# Editing a minibinder against a GFA family protein

The target was a GFA family protein from Myxococcia.

Target sequence: MVTGSCLCGGVAFEIDGRLSPIQYCHATRCRKATGSAFAAELVALASAFRWTRGETLVTTYEAPMLREPPIYRHSFCRVCGSSLPVALDGTDFVVLHAGALDGELETRPFRHIFVAQRAPWHTITDDMPQFEEHDAADKRLSRKRQR

Starting binder: MREYEVELDNGRVYIVRVSDDLDLSDDELLRYVRIAVLATQGDHREVVGSSARLEDDEDGRLRIRHVFTLRDGIRLIVYEPFSDPRRVIIEIVR

Predicted starting complex, target first:
């Protein structure tokens, strides 16, 4: 079991279940939502998650559709602004930023995503796999092999 | 199901499984694979229904299973494993 909280301590939660590995998301939406070079994000089953304090302080922002999908949700403490877990429609899990978690974690970062949107002032210095998540309109089939 | 290995221009290889009742040209196969890849990245322009679950694979390892429904009734099922993030599986079914 792991716990998490916001900066002011007004909101707390716990997760009694498995955590996914952490991914580093370089998408512009992730950078703006966190104020960081990337979001360190992970998921857990919603059935393993519960608020333990201050659920009424949790505010959710749904980003306007500046262009067609994706829809982006960001939850935070209305008092201190700290990022907090969010449930997405049509899923059975919560998404959260690892920085909200207290103490030691057994999971670790395992990949970078949306590196095509990486902050121009940031250099990735680890050797984790990097995935470019940009428009694929011009992508073509390079090889197909039936099994 | 028929199974293919499909490589896109980005150098990534996907395992793609197509329902036996679908007879897809290479262009149609590529189109569905692109829609699935974009949808998992949040681009739902071709998607009319979307859901996802956090589940175990047959070895007890965590993965995310997405289901995207398209206007023509085709469903794209995308498995994203955490244990091997390079081996994404896409199923194309009616």
């Amino acid at each position: 079991m792991v716990t998490g909280s916001c900066l002011c301590g007004g909101v707390a939660f716990e997760i009694d279940g498995r955590l996914s590995p952490i991914q580093y998301c370089h998408a512009t939406r992730c950078r703006k939502a966190t104020g960081s070079a990337f979001a360190a994000e992970l998921v857990a089953l919603a059935s393993a998650f519960r608020w333990t304090r201050g659920e009424t302080l949790v505010t959710t922002y749904e980003a306007p559709m500046l262009r067609e999908p994706p829809i982006y949700r960001h939850s935070f403490c209305r008092v201190c602004g700290s990022s907090l877990p969010v449930a997405l429609d049509g899923t059975d899990f919560v998404v959260l930023h690892a920085g909200a978690l207290d103490g030691e974690l057994e999971t670790r970062p395992f990949r970078h995503i949306f590196v095509a949107q990486r902050a121009p002032w940031h250099t990735i210095t680890d050797d984790m796999p990097q995935f470019e998540e940009h428009d694929a309109a011009d992508k073509r089939l390079s090889r197909k092999r039936q099994r | 199901m028929r199974e293919y290995e499909v490589e896109l221009d980005n150098g990534r290889v996907y395992i793609v499984r197509v329902s036996d009742d679908l007879d897809l040209s290479d262009d149609e196969l590529l189109r569905y694979v692109r829609i699935a890849v974009l949808a998992t990245q949040g681009d739902h322009r071709e998607v009319v229904g979307s859901s996802a679950r956090l589940e175990d694979d047959e070895d007890g390892r965590l993965r995310i299973r997405h289901v995207f429904t398209l206007r023509d009734g085709i469903r794209l099922i995308v498995y994203e494993p955490f244990s091997d993030p390079r081996r994404v599986i896409i199923e194309i079914v009616r």

All structures and effects described here are a model's predictions, unverified by experiment.

## Round 1: Leu8→Ile

With Leu8→Ile, the binder was predicted to bind far less readily. Leu8, in the binder's first strand, had only grazed target Ser142, yet the variant could not be placed reliably on the target. So faint a contact does not explain the loss.

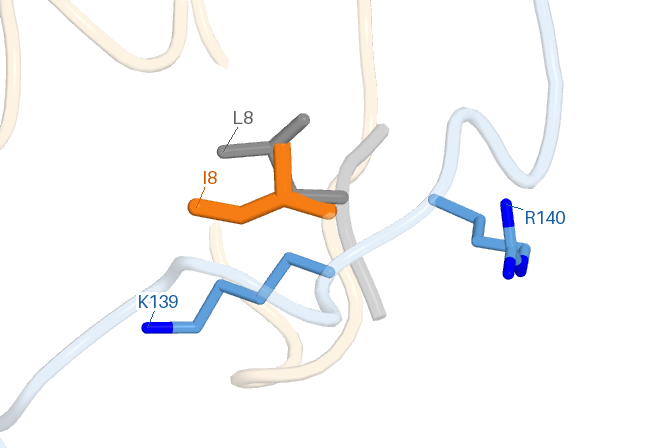
Leu8→Ile overlaid on the baseline pose, with the old side chain gray, the new one orange and target Lys139 and Arg140 blue. These views use one predicted model apiece and draw its polar contacts as dashes; the text follows the consensus of the predictions, so the two can differ.

## Round 2: Glu5→Ala

The Glu5→Ala variant's predicted affinity was far below the baseline's. Glu5 had paired backbones with target Arg145 and formed salt bridges to Arg145 and Arg147. Alanine offers those arginines no negative charge, which probably explains why no dependable pose emerged.

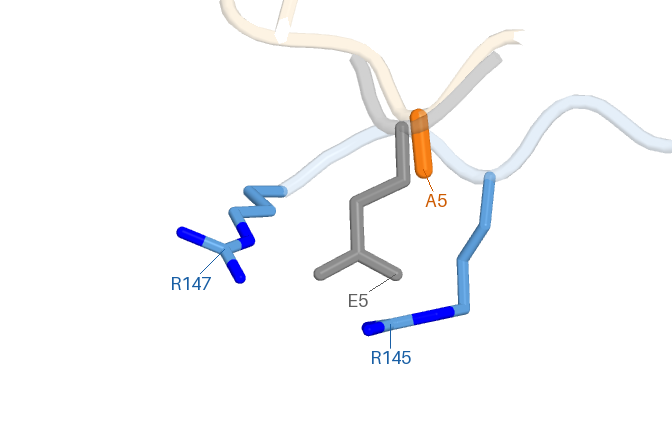
Glu5→Ala overlaid on the baseline pose, with target Arg145 and Arg147.

## Round 3: Asp9→Ala and Arg53→Met

The variant with Asp9→Ala and Arg53→Met was expected to bind much worse. Loop residue Asp9 had rested against target Lys139 and Arg140, hydrogen-bonding to the latter's backbone, while Arg53 in strand 3 lay against target Asp92. Each edit removed a charge beside an opposite one, and either could have caused the variant's uncertain placement.

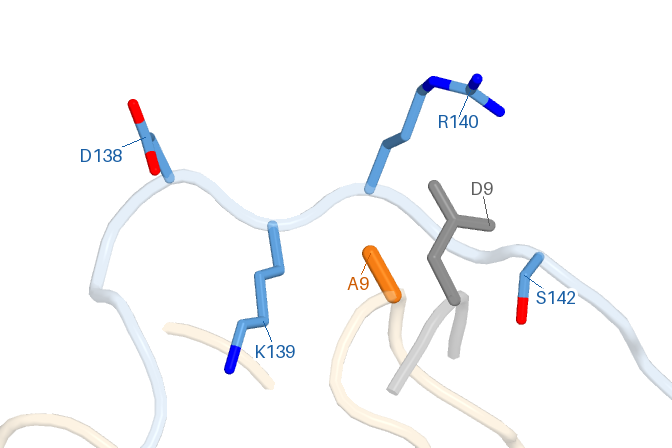
Asp9→Ala, with target Asp138, Lys139, Arg140 and Ser142.

## Round 4: Asp26→Glu and Asp43→Gly

Together, Asp26→Glu and Asp43→Gly greatly destabilized the modelled complex, leaving no trustworthy pose. Asp26, in the binder's first helix, had formed a salt bridge with target Lys144, and loop residue Asp43 had sat near the like-charged target Asp135. The longer glutamate may have fitted poorly, or glycine may have loosened the loop.

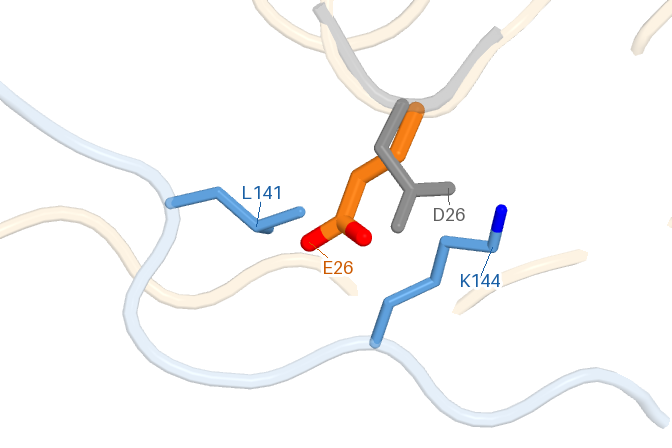
Asp26→Glu overlaid on the baseline pose, with target Leu141 and Lys144.

## Round 5: Glu3→Gln

In the Glu3→Gln variant, predicted binding was far weaker than in the baseline. Glu3, in strand 1, had held target Arg147 through backbone pairing and a salt bridge, whereas Gln3 kept no consistent contact. Glutamine is nearly the same shape but neutral, suggesting that the charge mattered.

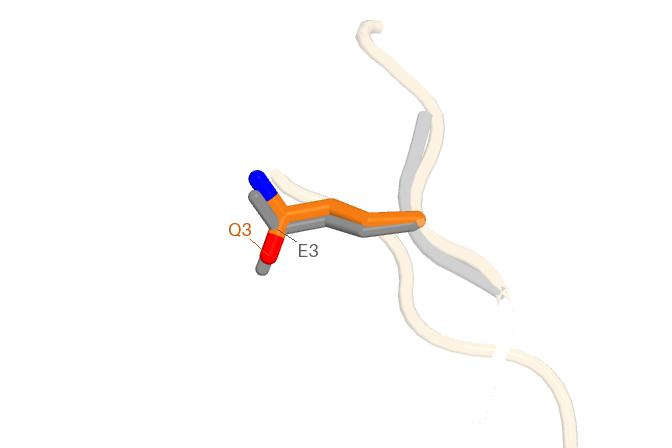
Glu3→Gln, with the baseline binder overlaid on the new pose and no target residue close enough to draw.

## Round 6: Leu62→Ile and Pro85→Lys

Carrying Leu62→Ile and Pro85→Lys, the binder was predicted to bind much less readily. Leu62 in strand 4 had leaned on target Arg18, and loop residue Pro85 on target Phe110 and Phe131. The variant found no convincing position. Isoleucine branches nearer the backbone, and lysine replaces a rigid ring with a flexible, charged chain; either might have been responsible.

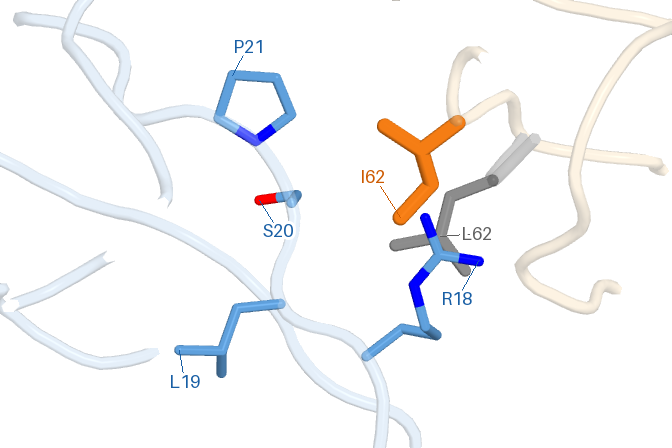
Leu62→Ile, with target Arg18, Leu19, Ser20 and Pro21.

## Round 7: Tyr4→Phe

Computed affinity for the Tyr4→Phe variant fell far below the baseline's. Tyr4, in strand 1, had nestled against target Lys144 and Gln146. Phenylalanine lacks only the hydroxyl, yet the pose became unreliable. The contacts do not show why that group should matter.

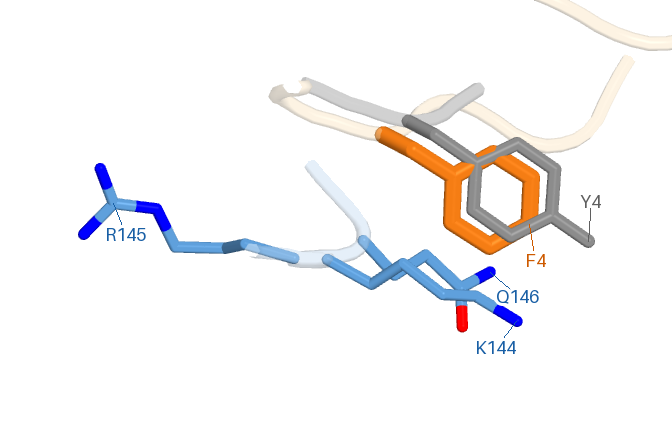
Tyr4→Phe, with target Lys144, Arg145 and Gln146.

## Round 8: Ser50→Phe and Leu62→Met

The variant with Ser50→Phe and Leu62→Met was predicted to bind better and became the baseline. In strand 3, Ser50 had only brushed target Gly90, but Phe50 settled against Thr91. Met62 kept leucine's contact with target Arg18 and also reached Leu19 and Ser20.

Elsewhere, binder Glu80 gained a salt bridge to target Arg111, and binder Gly60 lost its backbone hydrogen bond to Arg18. A large ring and a long, pliable chain plausibly covered more surface, though their shares could not be separated.

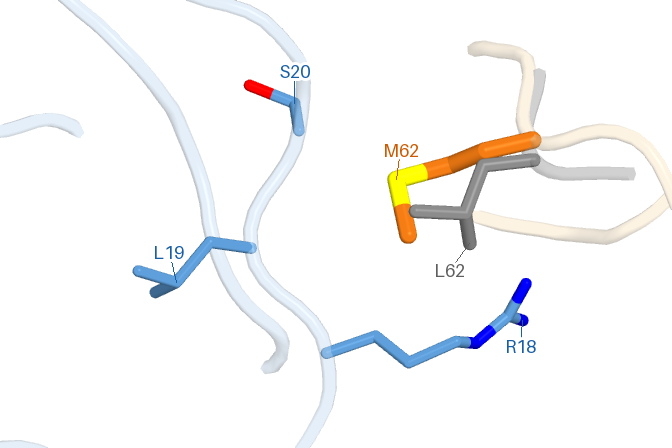
Leu62→Met, with target Arg18, Leu19 and Ser20.

## Round 9: Leu38→Gln

Leu38→Gln left the complex's predicted stability about unchanged and was not kept. In the binder's first helix, leucine had skimmed target His134 and Asp135, and glutamine merely skimmed Ala137. Such a peripheral position apparently tolerated a polar side chain.

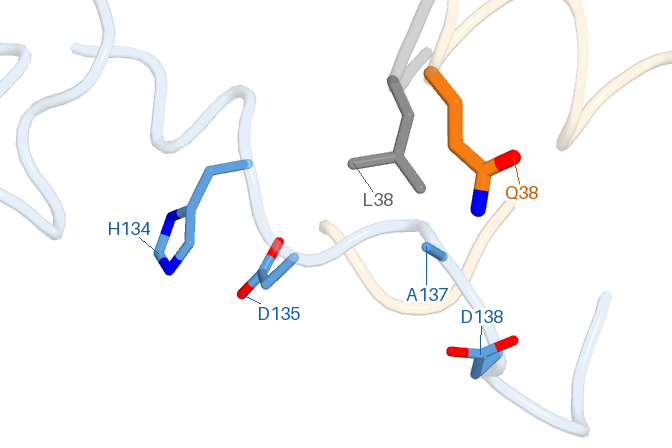
Leu38→Gln, with target His134, Asp135, Ala137 and Asp138.

## Round 10: Arg86→Tyr

In the Arg86→Tyr variant, modelled binding was stronger, and it became the baseline. Arg86, in a binder loop, had touched target Phe131; tyrosine lay against both Phe131 and Pro129. An aromatic ring probably suited these nonpolar rings better than a charged chain did.

Other contacts shifted too. Binder Tyr4 reached target Arg145, Glu7 gained a salt bridge to target Arg143, and Gln41 hydrogen-bonded to target Glu133. Binder Val6 and Asp26 lost touch with target Leu141, as did Pro85 with Phe131.

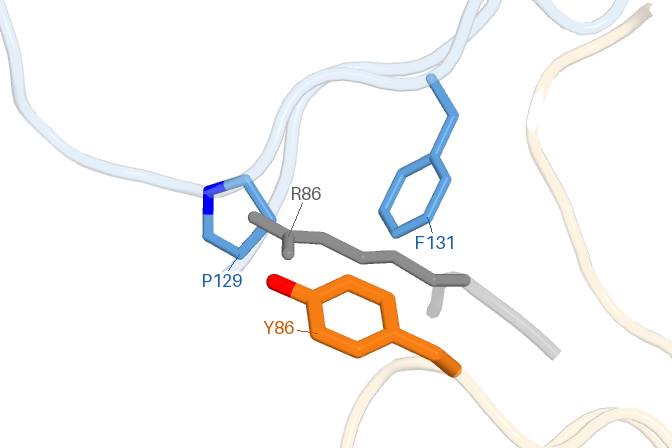
Arg86→Tyr, with target Pro129 and Phe131.

## Round 11: Arg12→Glu and Leu38→Gln

With Arg12→Glu and Leu38→Gln, the binder was expected to bind about as before, so the baseline stood. Arg12 in strand 2 had touched target Phe131 and formed a salt bridge with Glu133, but sat near the like-charged Arg111. Glu12 only grazed Glu133. Gln38 now hydrogen-bonded to target Asp135 and lay against Ala136, both of which leucine had just brushed. Gains and losses may have cancelled.

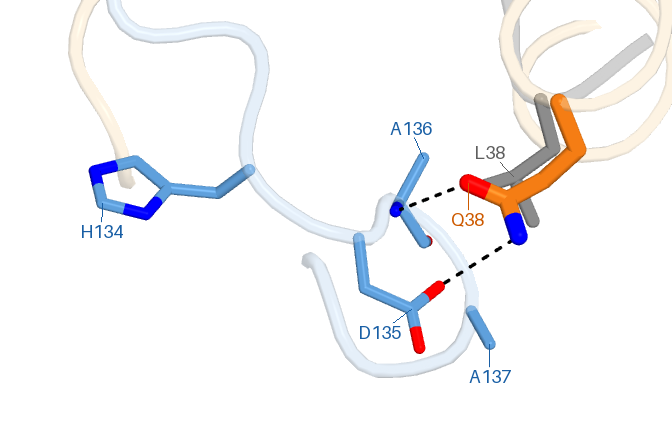
Leu38→Gln, with target His134, Asp135, Ala136 and Ala137.

## Round 12: Val67→Glu

The Val67→Glu variant's predicted affinity roughly matched the baseline's, and the edit was dropped. Neither side chain at this strand 4 position made lasting contact with the target, so the added charge presumably had no partner there.

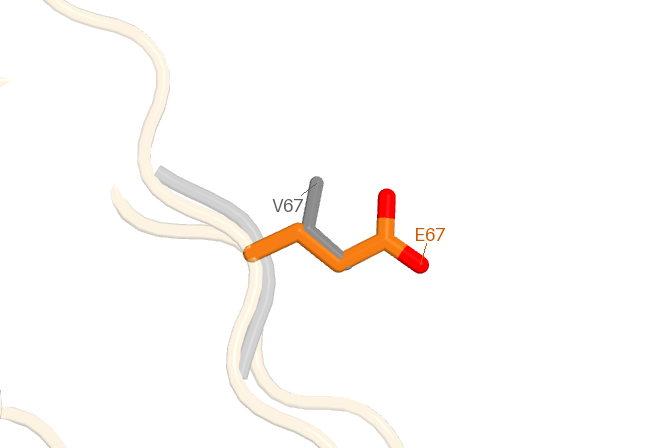
Val67→Glu, with no target residue close enough to draw.

## Round 13: Phe82→Tyr

The Phe82→Tyr variant was predicted to bind about as well and was not adopted. Phe82, in a binder loop, had fitted against target Ser20, Pro21, Val43 and Phe110. Tyrosine kept them all and added Gln23, suggesting that the shared ring did the useful work.

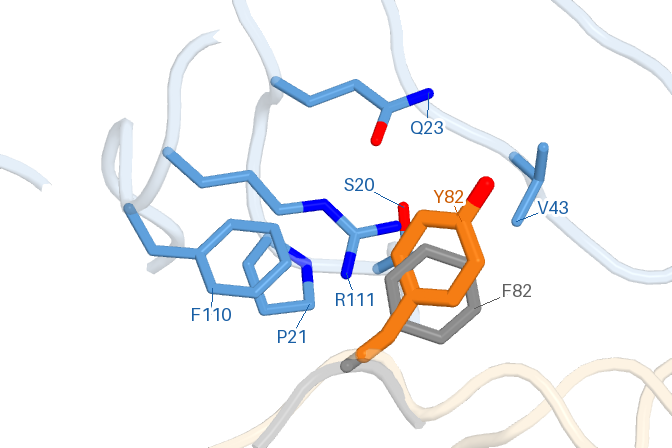
Phe82→Tyr, with target Ser20, Pro21, Gln23, Val43, Phe110 and Arg111.

## Round 14: Met62→Ala

Met62→Ala sharply destabilized the computed complex and was rejected. Methionine had stretched along target Arg18, Leu19 and Ser20, while alanine scarcely reached Arg18. Binder Asp26 also lost its close fit against target Lys144. This single edit suggested that position 62 needs reach, though it did not establish how much methionine had contributed over leucine in round 8.

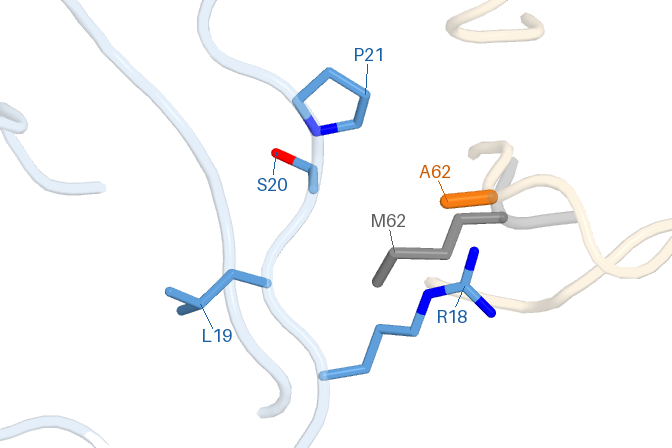
Met62→Ala, with target Arg18, Leu19, Ser20 and Pro21.

## Round 15: Leu38→Tyr

In the Leu38→Tyr variant, predicted binding was about as strong as in the baseline, which was retained. Where leucine had brushed target Asp135 and Ala136, tyrosine lay against His134 and hydrogen-bonded to the Ala136 backbone. Extra contacts with this target loop apparently bought little.

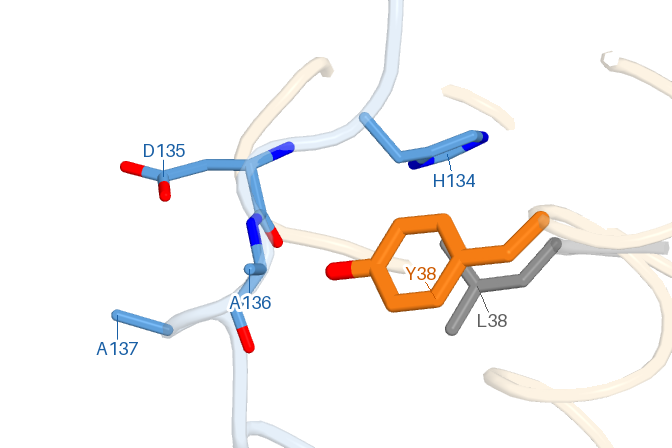
Leu38→Tyr, with target His134, Asp135, Ala136 and Ala137.

## Round 16: Ala52→Val

With Ala52→Val, the binder was predicted to bind less readily, and the edit was discarded. Ala52, in strand 3, had paired backbones with target Gly90 and Asp92 and touched Phe93. Valine preserved these contacts and added Thr91, but binder Phe50 lost Thr91, and binder Gln41 lost a backbone hydrogen bond to target Arg29. The branched side chain may have crowded a snug junction.

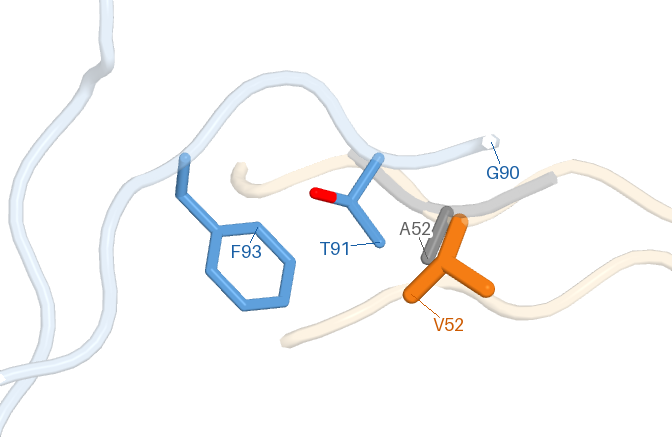
Ala52→Val, with target Gly90, Thr91 and Phe93.

## Round 17: Glu7→Arg and Ile64→Leu

With Glu7→Arg and Ile64→Leu, expected affinity stayed near the baseline's, and neither edit was kept. In strand 1, Glu7 had made a backbone hydrogen bond to target Ser142 and a salt bridge to Arg143; Arg7 simply rested against Ser142. In strand 4, Leu64 touched target Phe93 as isoleucine had. New contacts from binder Pro85 to target Phe110, Arg111 and Phe131 may have offset the losses.

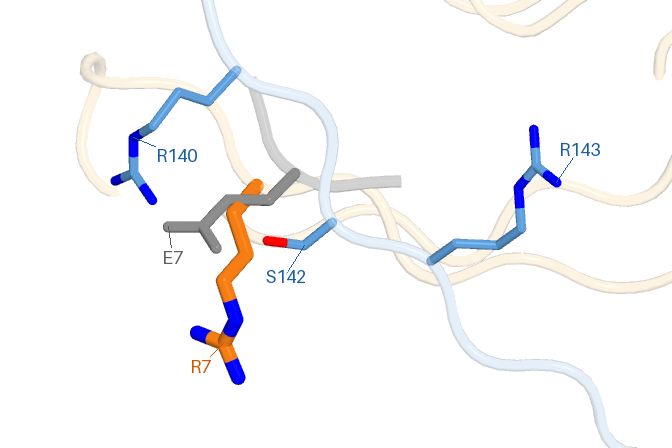
Glu7→Arg, with target Arg140, Ser142 and Arg143.

## Round 18: Arg71→Val

The Arg71→Val variant was predicted to bind about as well, so the baseline remained. Neither residue in this binder loop held the target steadily. New backbone pairing between binder Gly42 and target Ile71 brought no evident benefit.

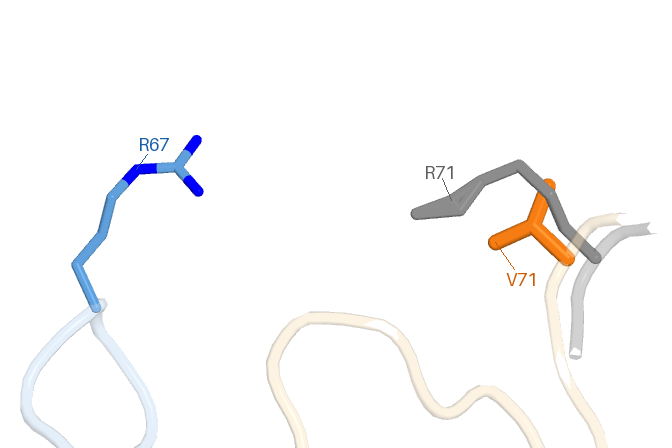
Arg71→Val, with target Arg67.

## The final design

The best design came from round 10 and carried Ser50→Phe, Leu62→Met and Arg86→Tyr. It was predicted to bind better than the starting binder, with a confidently modelled interface.

Final binder: MREYEVELDNGRVYIVRVSDDLDLSDDELLRYVRIAVLATQGDHREVVGFSARLEDDEDGRMRIRHVFTLRDGIRLIVYEPFSDPYRVIIEIVR

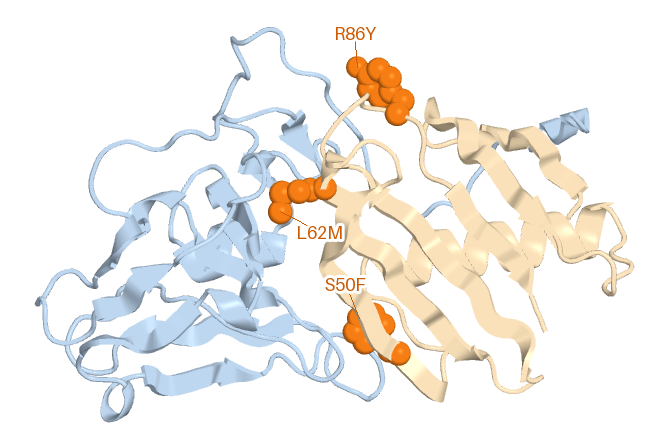
The final complex, with the target pale blue, the binder pale orange and side chains that differ from the start as orange spheres.

## What the target wanted

The predictions favored a binder strand paired with the target's basic tail, with glutamates at binder positions 3 and 5 facing Arg145 and Arg147. Neutralizing either was very costly, as were the seemingly mild edits at Tyr4 and Leu8. Binder Asp9, Asp26 and Arg53 also sat beside opposite charges, but were tested only in paired edits.

Along the target's Gly90–Phe93 stretch, the models favored backbone pairing and a small alanine at binder position 52 over valine. Binder Leu54, never edited, and Ile64 supplied nonpolar contact with Phe93, while Phe50, introduced alongside Met62, covered Thr91.

Elsewhere, they favored a long nonpolar side chain at binder position 62 along target Arg18–Ser20, where alanine is best avoided, and tyrosine at 86 against target Pro129 and Phe131. Either aromatic ring tried at 82 served against target Pro21 and Phe110. Binder positions 38, 67 and 71 tolerated the edits tried but offered no predicted gain.